Interviewer: The target is a DUF2508 domain-containing protein from Bacillota, possibly just one domain of it: MPKTAAREQHVNASDLSPEQQKLLRDVLKAREEWRAAHSYFNNASDPALVDHAILLLEAAERKYMFLLKEAKAQGLTVDAF

The starting antibody Fv, with its heavy chain (HC) and light chain (LC) each numbered sequentially, is: VH: EVKLVESGGDLVKPGGSLKLSCAASGFDFDDYGMSWVRQTPDKRLEWVATIDFNLDKEYYPDSVKGRFTISRDNAKNTLYLQIDSLKSEDTAIYFCARLTLSLAMDYWGQGTSVTVSS VL: DIVMTQSPATLSVTPGDRVSLSCRASQTVGRDLHWYQQKSHESPRLLIKFASRPESGIPSRFSGSGSGSDFTLSINSVEPEDVGVYYCQNSYDFPLTFGGGTKLEIK

Modelled complex:
């Protein structure tokens, strides 16, 4: 995770439908899960945990990428990195 | 099947400007961040710009900030690099590269050559 | 900026040798370290992500290890086709930075 990339989310929350609001929450949750998986992977010291952590990171990345794409299709924009 | 093809490299004078292009095919271009990386004559690699895929946020190292501008046209599947106030140290082969979310560069183009002559 | 230092600058080997290429970061990068191979007259090719995860299609003789600030790319039996320059790349923080490269050549 880039340490120096301080980014605010670019959202128009007051104009969003209930479906869009949920999608935005799902995107932000997936970002936090991805960041947590990344931190876990970077800090794991046990070789068995490292192998597990990379699988979790890859899964979290795929989910987050999917939700970012869905959000973009609905005009919801957030920083990817 | 992912293909990236750079173009626009040229011989230019110091102080000049140049715009490089990178044509992308074989993947959904607007779903990926993209970078420019240059290789100087001594074979060193230097990252010079990144643009994300969601907000088109731009990132630059200090060495080129203010002179280089990365941009993209998703309708044309094309990445651009505008290089202004060219200097001799900008002489390099310029590659475009596709980024993973983890900022690894999983596909690279063939490169386009920029020479800044005195 | 995170400085990536690779050693040795050049490594001359005989086919079949086991070799190790070193990459050191000026500060911790966790496992946000990627390895690339560049053969003569070609573009770089991603070999290893996250210090130790080979990309699809990479021969099994290539492996990566390390975390924090010390990383190693290993080739357990060098083949003539492995000649080229190997680069490590930091993705922990912007600016993204590359090591100076290690040139692998056959004696």
């Amino acid at each position: 995770m880039p340490k120096t990339a301080a980014r605010e989310q670019h959202v128009n929350a007051s104009d969003l439908s209930p479906e869009q609001q949920k999608l935005l929450r799902d995107v932000l949750k997936a970002r936090e899960e991805w960041r947590a998986a990344h931190s876990y992977f970077n800090n794991a010291s046990d070789p068995a945990l490292v192998d597990h952590a990379i699988l979790l990171l890859e899964a979290a990345e795929r989910k987050y990428m999917f939700l970012l794409k869905e959000a973009k299709a609905q005009g919801l924009t957030v920083d990817a990195f | 099947e992912v293909k990236l093809v750079e173009s626009g490299g040229d011989l230019v004078k110091p102080g000049g400007s140049l715009k490089l292009s990178c044509a992308a095919s074989g993947f959904d271009f607007d779903d990926y961040g993209m970078s420019w990386v240059r290789q100087t004559p001594d074979k060193r690699l230097e990252w010079v710009a990144t643009i994300d895929f969601n907000l088109d946020k731009e990132y630059y190292p200090d060495s080129v900030k203010g002179r280089f501008t990365i941009s993209r046209d998703n309708a044309k599947n094309t990445l651009y690099l505008q290089i202004d106030s060219l200097k001799s140290e900008d002489t390099a082969i310029y590659f475009c590269a596709r980024l993973t979310l983890s900022l690894a560069m999983d596909y690279w183009g063939q490169g386009t050559s920029v020479t800044v002559s005195s | 900026d995170i400085v990536m230092t690779q050693s040795p600058a050049t490594l001359s080997v005989t086919p079949g040798d086991r070799v190790s290429l070193s990459c050191r970061a000026s500060q911790t990068v966790g496992r946000d370290l990627h390895w690339y191979q560049q053969k003569s007259h070609e573009s770089p090719r991603l070999l290893i992500k996250f210090a130790s995860r080979p990309e699809s299609g990479i021969p099994s003789r290539f492996s990566g290890s390390g975390s924090g600030s010390d990383f190693t790319l290993s080739i357990n039996s060098v083949e003539p086709e492995d000649v080229g320059v190997y680069y490590c790349q930091n993705s922990y923080d912007f600016p993204l930075t590359f090591g100076g490269g290690t040139k692998l050549e056959i004696k």

Designer: Every structure and binding outcome here is a computer prediction, not a measurement.

Interviewer: Does LC Y92M make the binder less effective at binding the target?

Designer: No, it is predicted to be about equally effective. Y92, in CDR-L3, rests against target K3, while methionine only grazes target M1 and P2. That tyrosine contact seems dispensable, and we keep the starting design.

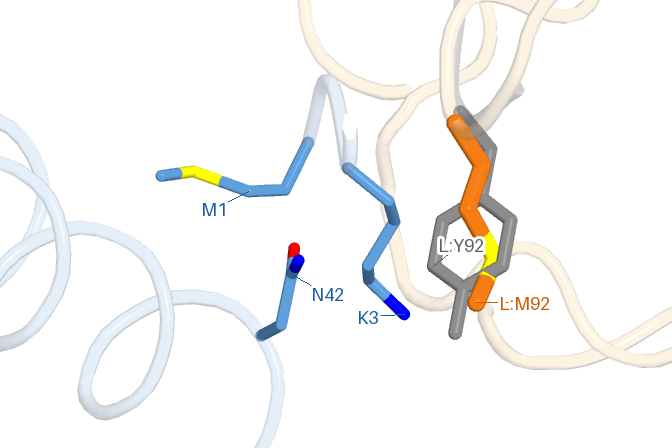
LC Y92M near target M1, K3 and N42, with the old side chain gray, the new one orange and target residues blue. Dashes in these pictures mark polar contacts in a single prediction; only those that persist from model to model count as bonds in the text.

Interviewer: Should we consider LC G30L/Y92R a downgrade from the best design so far?

Designer: No, the prediction is essentially a lateral move. In CDR-L1, leucine lies against target N42, which glycine hardly reaches. Arginine at LC 92 gives up target K3 and only brushes M1, P2 and N42, and LC D93 stops packing against K3 too. The changes may cancel or may each matter little. Neither is kept.

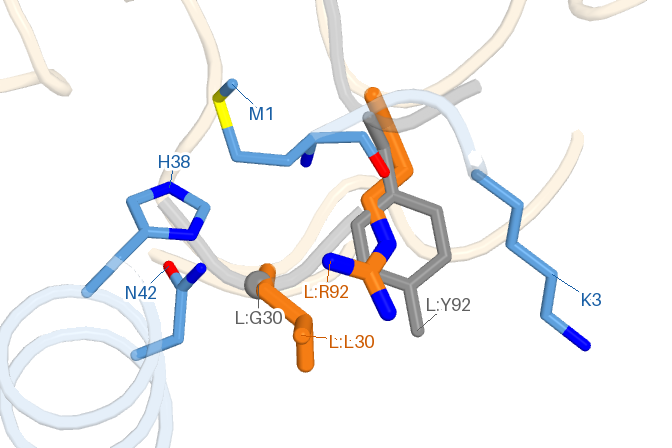
LC G30L/Y92R with target M1, K3, H38 and N42.

Interviewer: Tell me whether LC R31N affects binding.

Designer: It seems to: predicted binding weakens. R31, in CDR-L1, hydrogen-bonds to the backbone of target F41 and A44, lies against F41 and V50, and bonds to N42 through its own backbone. With asparagine, the complex cannot be placed reliably. Asparagine is probably too short to stand in for arginine, so R31 stays.

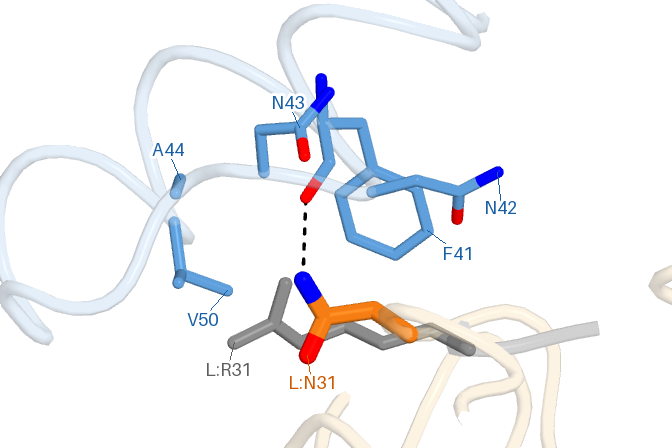
LC R31N with target F41, N42, N43, A44 and V50.

Interviewer: Is HC D31E/Y59T with LC D32Y a gain or a loss for binding?

Designer: A predicted loss, with no trustworthy binding pose. HC D31, in CDR-H1, forms a salt bridge with target K69, and HC Y59, in CDR-H2, skims target A5 and F81. LC D32, in CDR-L1, hydrogen-bonds to target H38, N42 and the backbone of M1. A bulky tyrosine could disrupt that network, but this candidate cannot single out one mutation. All are dropped.

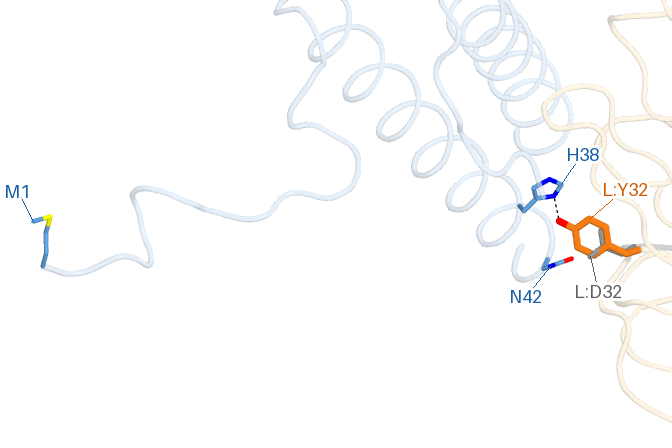
LC D32Y with target M1, H38 and N42.

Interviewer: Does LC G30N/F50L make the binder less effective?

Designer: Yes, it is predicted to be less effective. F50, in CDR-L2, sits against a hydrophobic patch of target F41, I54 and L57, while G30 makes only glancing contact with target N42. The candidate has no dependable pose, so I cannot say which mutation is responsible or why. We keep neither.

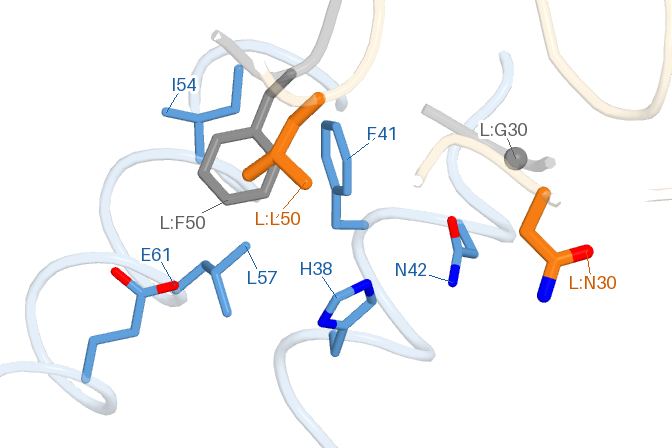
LC G30N/F50L with target H38, F41, N42, I54, L57 and E61.

Interviewer: Would HC L55R/K57E count as a downgrade from the best design so far?

Designer: No, it is computed to be about level. Both positions are in CDR-H2. Arginine keeps leucine's contacts with target T77, V78 and D79 but loses H10. Glutamate replaces a like-charge pairing with target R7 by a salt bridge, yet sits near the negative target D79. LC Y92 also loses target K3. One charge conflict may simply replace another, and the pair is not kept.

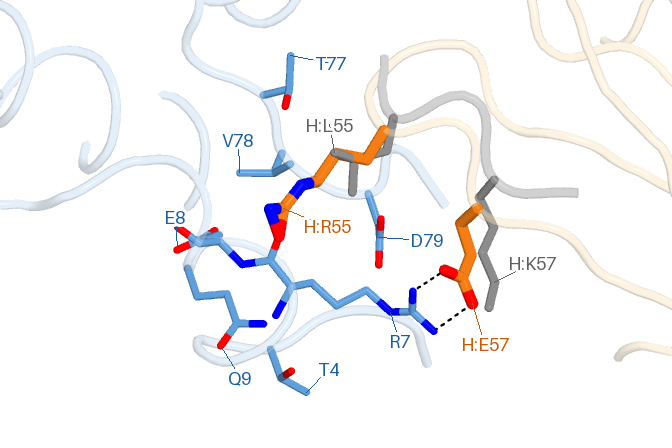
HC L55R/K57E with target T4, R7, E8, Q9, T77, V78 and D79.

Interviewer: Tell me whether LC D93S changes how well the binder binds.

Designer: It doesn't appear to, in the prediction. D93, in CDR-L3, lies against target K3 and hydrogen-bonds to its backbone, whereas serine makes no lasting contact. LC Y92 also lets go of K3, while HC N54 picks up target T77. Holding K3 again looks optional. The starting design remains our reference.

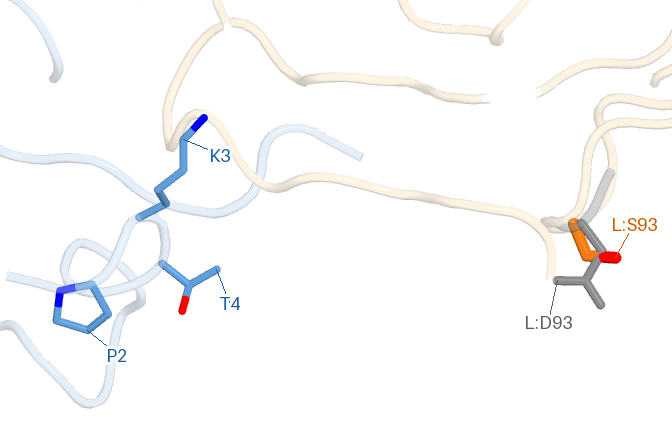
LC D93S with target P2, K3 and T4.

Interviewer: In your view, is LC F50S a gain or a loss?

Designer: A predicted gain, and it becomes the best design so far. Serine still touches target F41 but gives up phenylalanine's contacts with I54 and L57. Elsewhere, HC N54 gains target T77, LC R31 loses target V50, and LC D93 no longer packs against target K3. These contacts don't explain the improvement. Perhaps a small side chain lets the loop settle more comfortably, which would also fit leucine's showing, though that came with another mutation.

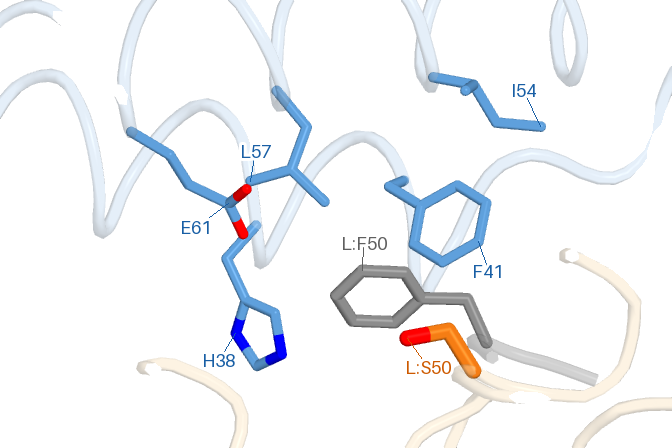
LC F50S with target H38, F41, I54, L57 and E61.

Interviewer: Does LC R31F leave the binder less effective?

Designer: Yes, binding is expected to be weaker. Phenylalanine lies against target H38, S39 and N42, and arginine's hydrogen bonds are gone. The interface shifts: LC R53 gains target F41 and L57, and HC L99 gains target F81, but HC L101 loses target E61 and F81, and HC N54 loses target T77. Together with R31N, this suggests the position needs both reach and hydrogen-bond donors. R31 stays.

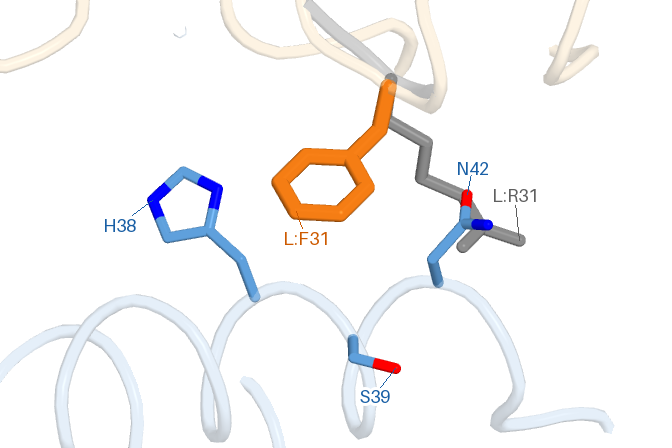
LC R31F with target H38, S39 and N42, the old binder laid onto the new pose.

Interviewer: Should HC L101P with LC G30A be considered a downgrade?

Designer: Yes, a large predicted downgrade, with no reliable pose. L101, in CDR-H3, nestles among target W34, E61, Y64, M65 and F81, whereas G30 scarcely meets target N42. Proline would reduce that packing and constrain the loop, making it my main suspect, although the mutations are not separated. Both are discarded.

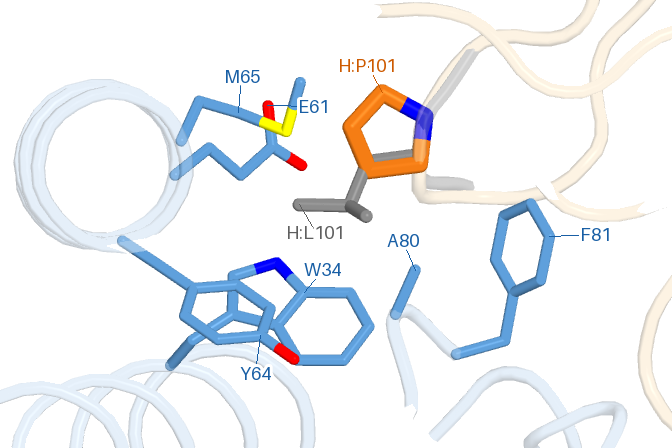
HC L101P with target W34, E61, Y64, M65, A80 and F81.

Interviewer: Tell me whether HC N54Q has any effect on binding.

Designer: It doesn't appear to have much, as modelled. N54, in CDR-H2, touches target T77 and hydrogen-bonds to the backbone of V78. The longer glutamine rests against target L68 and A80 instead. That looks like an even trade, and we keep asparagine.

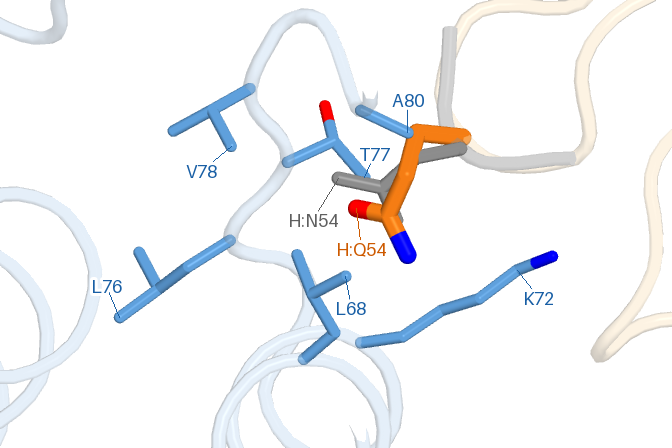
HC N54Q with target L68, K72, L76, T77, V78 and A80.

Interviewer: Is LC D32L a gain or a loss for binding?

Designer: A large predicted loss. Aspartate hydrogen-bonds to target H38 and N42, which leucine's similarly sized but nonpolar side chain cannot do, and no convincing pose emerges. This mutation stands alone, so it points to those polar bonds as important and strengthens my earlier suspicion of D32Y. D32 stays.

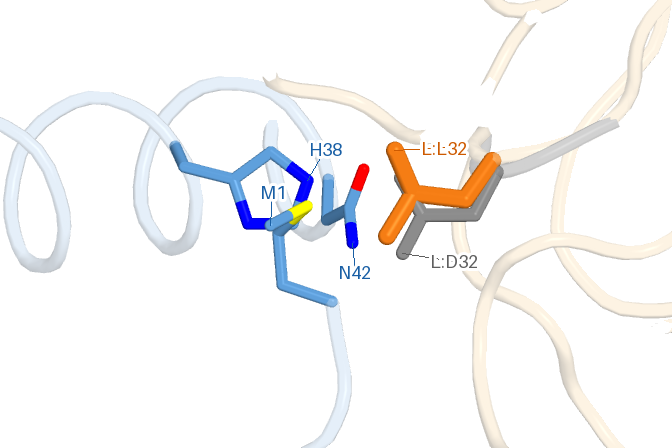
LC D32L with target M1, H38 and N42, the variant laid onto the earlier design's pose.

Interviewer: Does LC F94H make the binder less effective?

Designer: No, it is expected to do about as well. F94, in CDR-L3, touches target P2 in the starting design but has no consistent contact in the best design so far. Histidine has none either, so there is probably little at stake. We keep phenylalanine.

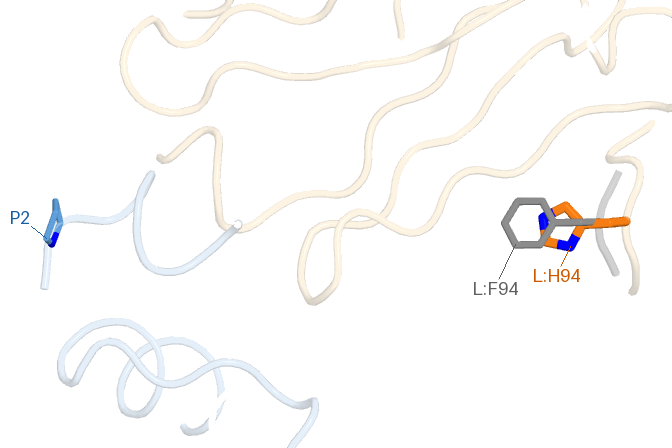
LC F94H with target P2.

Interviewer: Is HC D31V/F53N a downgrade from the best design so far?

Designer: No, it is a large predicted upgrade, and both mutations carry forward. Valine gives up the salt bridge with target K69 and packs against L68, K69 and K72, plausibly using the lysines' hydrocarbon stems. In CDR-H2, F53 lies against target M65, L68, A80 and F81, with its backbone bonded to K72. Asparagine instead hydrogen-bonds to the backbone of A80.

Nearby, HC D30 gains packing with target K72, HC Y32 with target M65, and HC N54 with target D79. HC L55 loses target T77 and V78, and HC K57 loses a salt bridge with target D79. Removing the ring may let CDR-H1 settle against the helix, but the credit belongs to the pair.

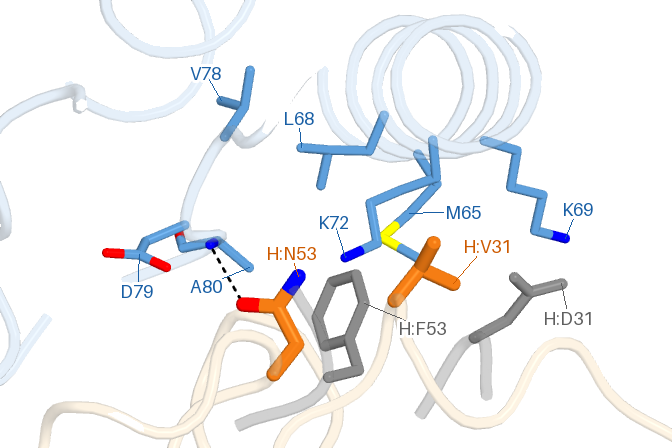
HC D31V/F53N with target M65, L68, K69, K72, V78, D79 and A80.

Interviewer: Tell me whether HC L55E/S102T with LC G30K affects binding.

Designer: It seems to: predicted binding improves, and all of them are kept. Lysine lies against target N42 and hydrogen-bonds to N43, where glycine offers almost nothing. Neither leucine nor glutamate at HC 55 holds a steady contact. In CDR-H3, threonine only skims target W34, H38 and E61, as serine does. HC N54 stops packing against target D79. Lysine is the most visible explanation, but no candidate isolates it.

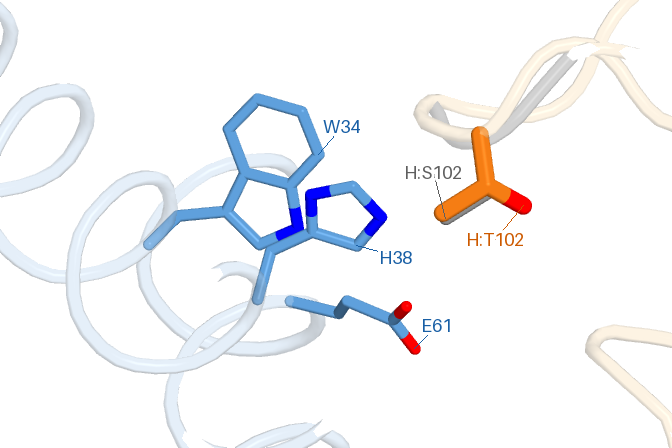
HC S102T with target W34, H38 and E61.

Interviewer: Which design is best overall?

Designer: The one with HC D31V/F53N/L55E/S102T and LC G30K/F50S. It has a confidently modelled interface and is predicted to bind far better than the start.

Its sequence is: VH: EVKLVESGGDLVKPGGSLKLSCAASGFDFDVYGMSWVRQTPDKRLEWVATIDNNEDKEYYPDSVKGRFTISRDNAKNTLYLQIDSLKSEDTAIYFCARLTLTLAMDYWGQGTSVTVSS VL: DIVMTQSPATLSVTPGDRVSLSCRASQTVKRDLHWYQQKSHESPRLLIKSASRPESGIPSRFSGSGSGSDFTLSINSVEPEDVGVYYCQNSYDFPLTFGGGTKLEIK

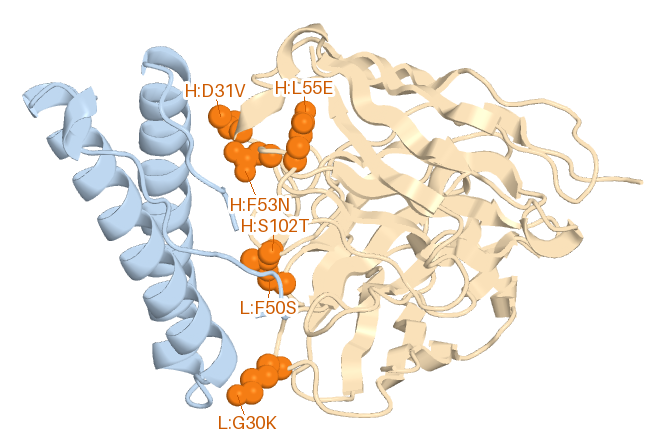
The whole final complex, with the target pale blue, the binder pale orange and side chains that differ from the start as orange spheres.

Interviewer: What does this target want from a binder?

Designer: The predictions favor a polar grip from CDR-L1. The clearest requirements are arginine at LC 31, reaching the backbone of target F41 and A44, and aspartate at LC 32, bonding to target H38 and N42. Lysine at LC 30 may extend that grip to target N43. They also favor a small serine at LC 50 beside target F41, with LC R53 covering target I54 and L57 and pairing with E61.

On the heavy chain, the favored design has hydrophobic CDR-H3 anchors: L101 against target W34, E61, Y64 and M65, and L103 against target P2 and F81. Valine at HC 31, along target L68, K69 and K72, is favored together with asparagine at HC 53, which joins HC N54 in hydrogen-bonding to the backbone of the target's V78 to A80 stretch.

The predictions argue against shortening LC R31, putting nonpolar side chains at LC 31 or 32 and, less certainly, placing proline at HC 101. LC 92 to 94 tolerate the changes tried but show no gain. More contact is not automatically better here, since the improved designs shed phenylalanines that look well packed.